# A nanobody against a cyanobacterial nuclear transport factor 2 domain

A phenylalanine on one of the target's strands marked this site, with a leucine beside it and glutamates nearby. The target was a nuclear transport factor 2 domain-containing protein from Cyanobacteriota, and the binder was a 122-residue nanobody. Nothing was tested at the bench: all structures and changes in binding came from computation.

Target sequence: MIKSSQKTSPIHLTEPIIKQYFETLNQANFSETAKLFTINGILKPPFEPPIEGQEAIASYLQQEAREMILLPLEEALETMEIGHTLAEIKGKVTTALFTVNVAWIFILNYQKEIVSVEVKLLASLEELVNLKR

Starting nanobody: QVQLVESGGGVVQPGRSLRLSCAASGFTFGIFWMGWYRQAPGKQRELVASIITTDGITNYADSVKGRFTISRDNSKNTMYLQMNSLKPEDTAVYYCATLPARHPFSSKYLHWGQGTQVTVSS

Predicted structure:
């Protein structure tokens, strides 16, 4: 199967809110992306302190994410205590300058709202496989 | 403060070689991406070669593949462009550019050097 280099997500993402995260970001609808988080939700970008709260997240994305095209390629889910879900999505981010391998680590609460997203730059494709429980 | 200092430009005959250097300093969180651009008179600035610092992945413009080699010295935050088999079409001002690790996904945070002239003529 040949994956398109376009801005499509060829995998089915299990959680609708995670699918909306990628869709709204790729559409540059950053206010809508931020609304997917809980009121005190956290976005942790690579190499930067965590960003807390919907307004701060929207402002950050408007400043930093305009050039990004996100392609989710692999999904791994785990149920955590108290019904929280850990979702590790591996894929690629393309900008005007380069394409890099990335992991998105989502924590969803029992209501399936985004509590946090951590974004990691990957040194190796094997990291997500080794994080299975 | 971020500083980029290019060196190594000059006037050379076709078929000869030059090596450009770019010394980078002043980055708090280091450099994620480094590249060489060039701009010939009357033309738009174009990416010539680049390197991602974390895994060493390089990219080249088709016009320079096989002739130019980008490399870096991790211990000195210095990037090099080895330019072999130079052609008159390579005549341009060459610019070093870097993207800090803190802002890896937005080109608006590119830092630019002042440029170094490369002239290839008989």

Residues were numbered sequentially along each chain, without an antibody numbering scheme. Each candidate carried one edit to the template, meaning the best design so far.

## CDR3 along the hydrophobic patch and polar edge

L99W, in CDR3, was predicted to diminish binding. The binder's leucine had rested against target L97 and F98. Tryptophan is also hydrophobic, but its rigid rings may have been too bulky there. The candidate could not be placed reliably on the target, so its contacts were unknown.

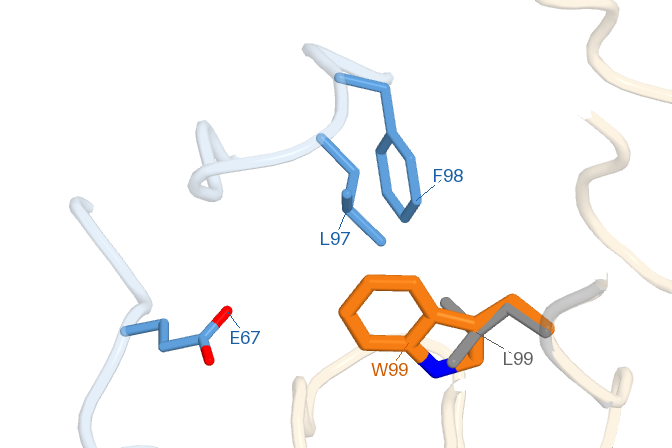
L99W laid onto the template's pose, with the old side chain gray, the new one orange and target E67, L97 and F98 blue. Throughout, dashed lines are the polar contacts of just the one model drawn; some don't hold up in repeat predictions, and the text doesn't count them.

Computed binding also went down with L99R. This put a long, charged side chain where leucine had met target L97 and F98, and no dependable complex emerged. Together, the two edits suggested a preference for a hydrophobic residue of moderate size.

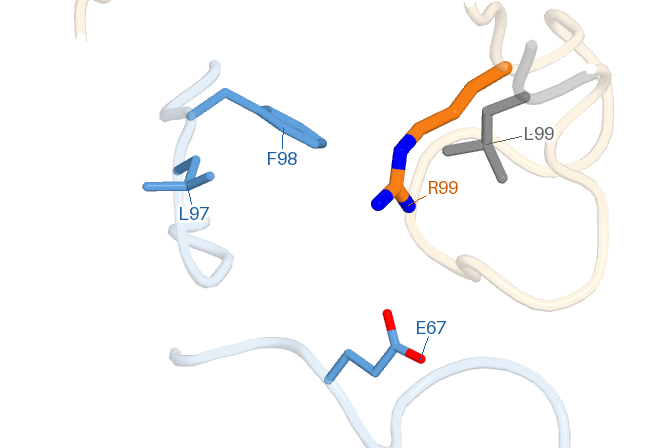
L99R beside target E67, L97 and F98.

S107W made the nanobody less likely to bind, by the model. This CDR3 serine had hydrogen-bonded to target E67 through both backbone and side chain while touching L97. The new arrangement was uncertain, but a large ring was probably a poor substitute for the compact hydroxyl.

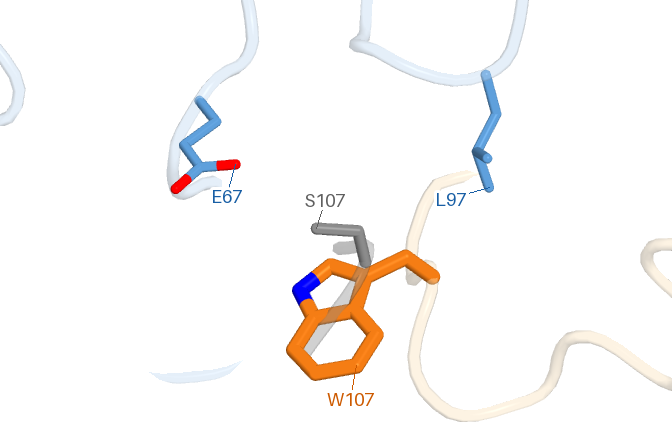
S107W with target E67 and L97.

With F105H, computed binding fell. The CDR3 phenylalanine had nestled among target P46, M68, V93, T95 and L121. Histidine is smaller and more polar, which plausibly suited this largely nonpolar pocket less well, although the model settled on no clear placement.

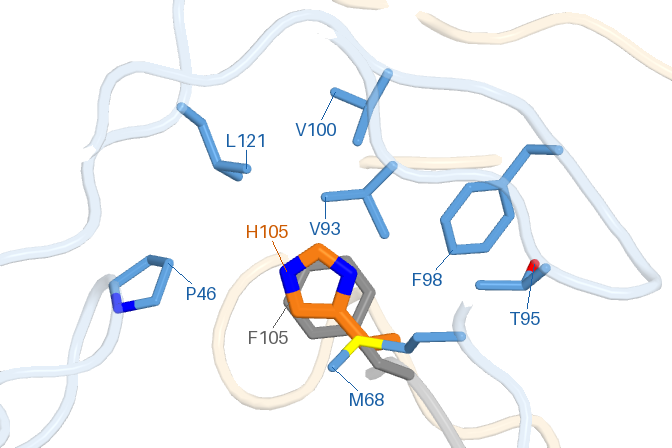
F105H among target P46, M68, V93, T95, F98, V100 and L121.

The neighboring edit S106V lowered predicted binding. Serine had only grazed target Q63, E64 and E67, and the valine candidate had no trustworthy pose. Such light contacts did not explain the loss.

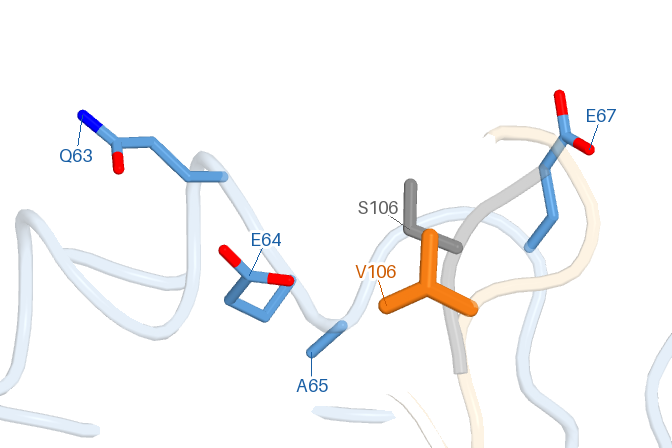
S106V near target Q63, E64, A65 and E67.

S107D was predicted to weaken binding, leaving the starting design as the template. Serine's hydroxyl could donate a hydrogen bond to target E67, whereas a charged aspartate could not and would tend to repel it. This remained an inference, since the new contacts were unresolved.

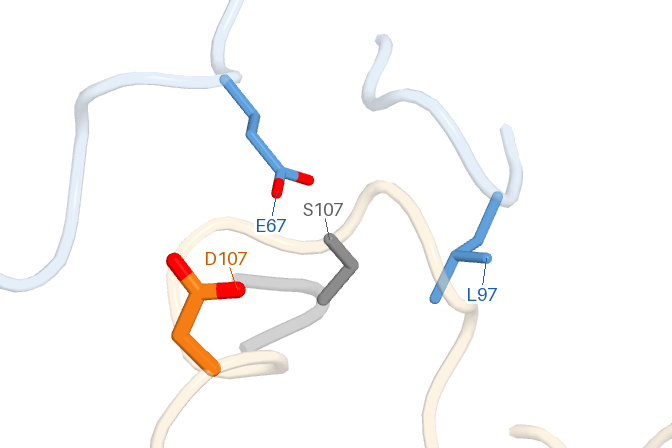
S107D laid onto the template's pose, with target E67 and L97.

## CDR1 and CDR2 at the periphery

I31T, in CDR1, was predicted to boost binding and entered the template. Neither isoleucine nor threonine kept a steady contact with the target. Elsewhere, binder R102 in CDR3 gained a salt bridge to target E48. The benefit may therefore have been indirect, perhaps through a change in how the loops settled.

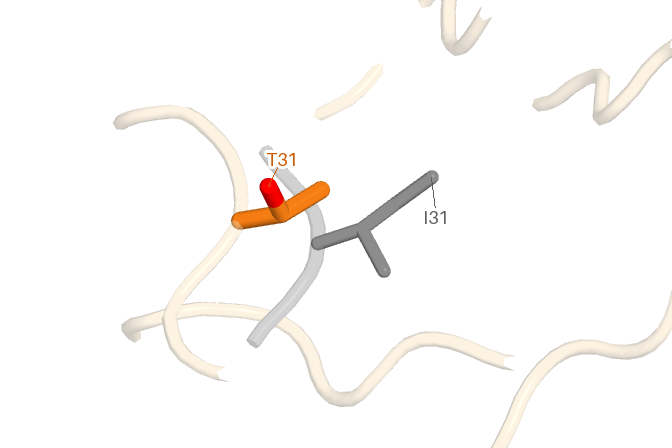
I31T, with no target residue close enough to be drawn.

Computed binding rose sharply with D55L, in CDR2, and the edit was carried forward with I31T. Aspartate had lain against target A123, while leucine met L122 instead. Replacing a charge with a hydrocarbon beside these nonpolar residues probably helped, even though binder F105 lost its contact with target L121.

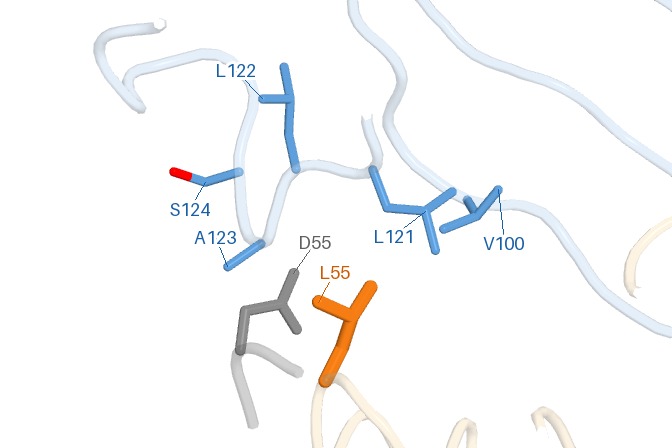
D55L beside target V100, L121, L122, A123 and S124.

## The L97–F98 pair and the polar edge

W33V left the nanobody far less likely to bind, by the model. The CDR1 tryptophan had covered target L97 and F98, a surface that the much shorter valine presumably could not span. No reliable bound structure was obtained for the candidate.

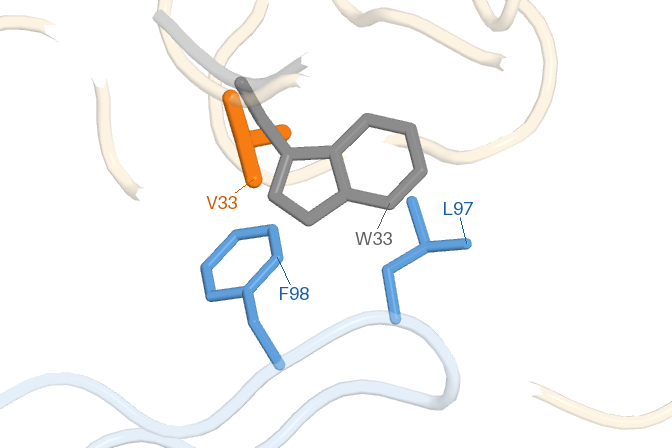
W33V with target L97 and F98.

K108G, in CDR3, sent computed binding steeply down. Lysine had donated a hydrogen bond to the backbone of target Q63. Glycine removed that side chain and may also have loosened the loop, but an uncertain pose left the two effects inseparable.

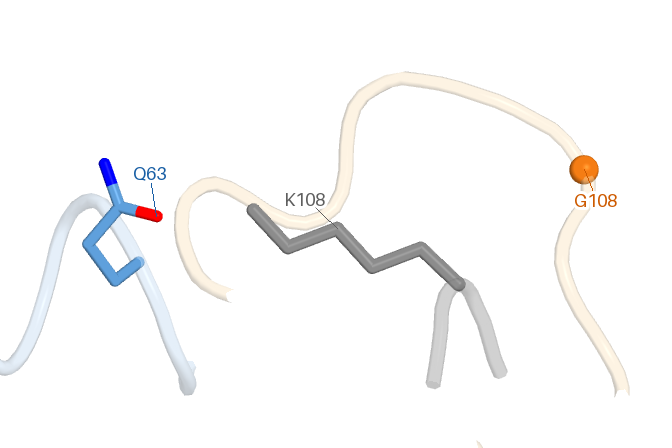
K108G laid onto the template's pose, beside target Q63.

S107G diminished predicted binding. Glycine kept the backbone hydrogen bond to target E67 but lost the side-chain bond and the contact with L97. Binder K108 also lost its bond to the backbone of target Q63. Like the tryptophan and aspartate candidates, this one pointed to the value of serine's small, neutral hydrogen-bond donor.

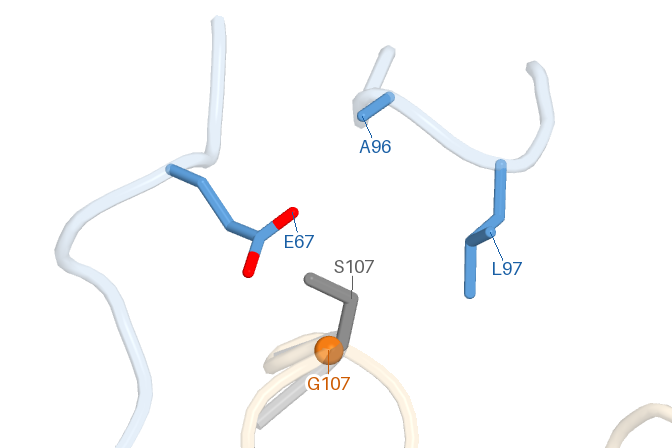
S107G with target E67, A96 and L97.

A large drop in computed binding followed S106E. The serine had brushed target Q63, E64 and E67, and the glutamate's position could not be established. Repulsion from the target's acids may have contributed. Because neutral valine had also fared worse than serine, limited room or loop geometry might have mattered too.

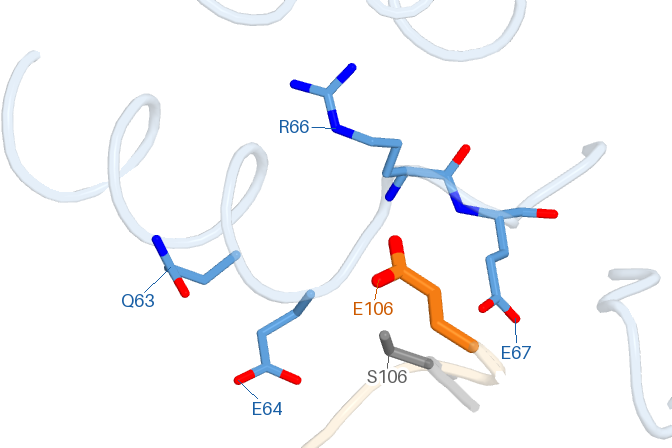
S106E laid onto the template's pose, near target Q63, E64, R66 and E67.

## The aromatic surface around F47 and F98

F32Y, in CDR1, was predicted to diminish binding greatly. In this template the phenylalanine lay against target F47, F98 and L121, and tyrosine kept the same partners. The contacts thus offered no explanation, though holding a hydroxyl in nonpolar surroundings could have been costly.

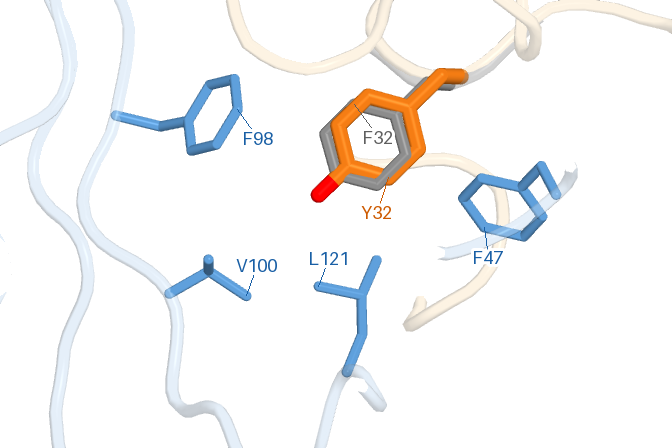
F32Y among target F47, F98, V100 and L121.

P104M, in CDR3, raised computed binding and joined the template. Proline had scarcely reached target F47 and F98, whereas methionine fitted against both, as well as P46 and L121. Its long, flexible, nonpolar side chain probably filled the space better. Binder A101 also gained contact with target F47, and binder S106 with target E64, while binder I52 and F105 lost contact with target V100 and F98, respectively.

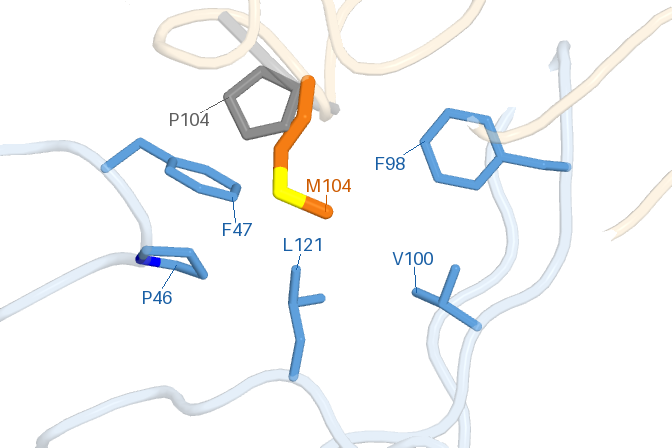
P104M among target P46, F47, F98, V100 and L121.

By the model, F32R made binding much less likely. Arginine only skimmed target F47, giving up phenylalanine's close fit with F47, F98 and L121, and the nanobody shifted. Binder I57 reached target A123, and binder F105 traded target P46 for F98. Binder S106 lost its contact with target E64, and K108 its bond to the Q63 backbone. As with tyrosine, polarity seemed poorly tolerated here.

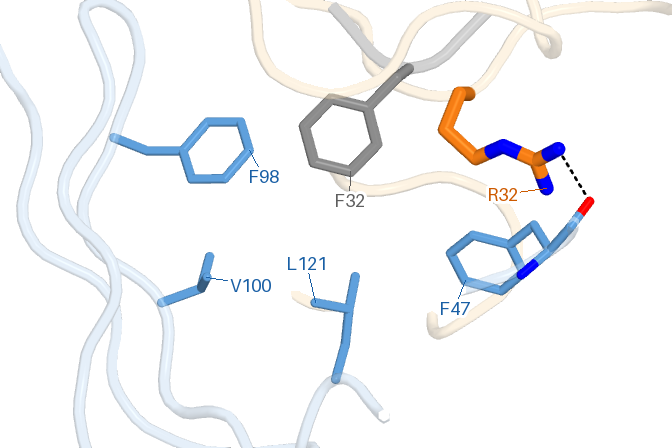
F32R with target F47, F98, V100 and L121.

Computed binding went far down with W33R. Arginine retained tryptophan's contact with target L97 but not with F98, and binder I52 lost contact with F98 too. Taken with the valine result, this suggested that the position needed a broad aromatic face.

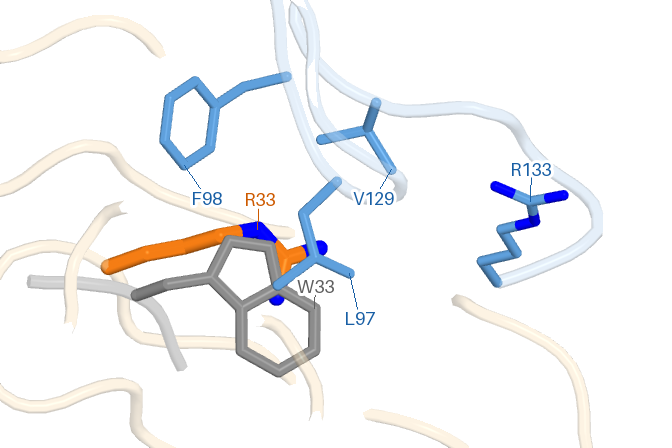
W33R with target L97, F98, V129 and R133.

## The whole interface

The best design was I31T/D55L/P104M. It was predicted to bind far better than the starting nanobody, and its interface was modelled with confidence.

Final nanobody: QVQLVESGGGVVQPGRSLRLSCAASGFTFGTFWMGWYRQAPGKQRELVASIITTLGITNYADSVKGRFTISRDNSKNTMYLQMNSLKPEDTAVYYCATLPARHMFSSKYLHWGQGTQVTVSS

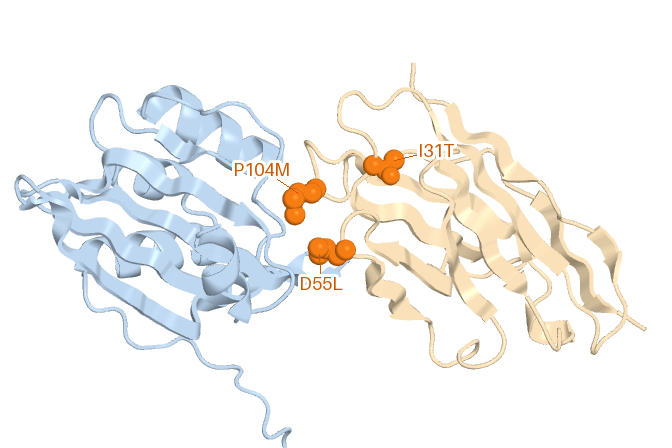
The final complex, with the target pale blue, the binder pale orange and the I31T/D55L/P104M side chains as orange spheres.

The predictions favored nonpolar cover over target F47, L97, F98 and L121, supplied by phenylalanine at binder position 32, tryptophan at 33 and methionine at 104. They also favored phenylalanine at 105 for the pocket by target M68, leucine at 55 and 99, and threonine at 31, whose effect appeared indirect.

Along the polar edge, they favored serines at binder positions 106 and 107, the latter bonding to target E67, and lysine at 108 reaching the backbone of target Q63. Binder R102 and H103 paired with target E48 and E64, respectively, although neither was varied.

The changes to avoid, by the model, were polar or charged groups on the hydrophobic patch, a small residue at 33, extra bulk at 99, larger or acidic residues at 106 and 107, and glycine at 107 or 108.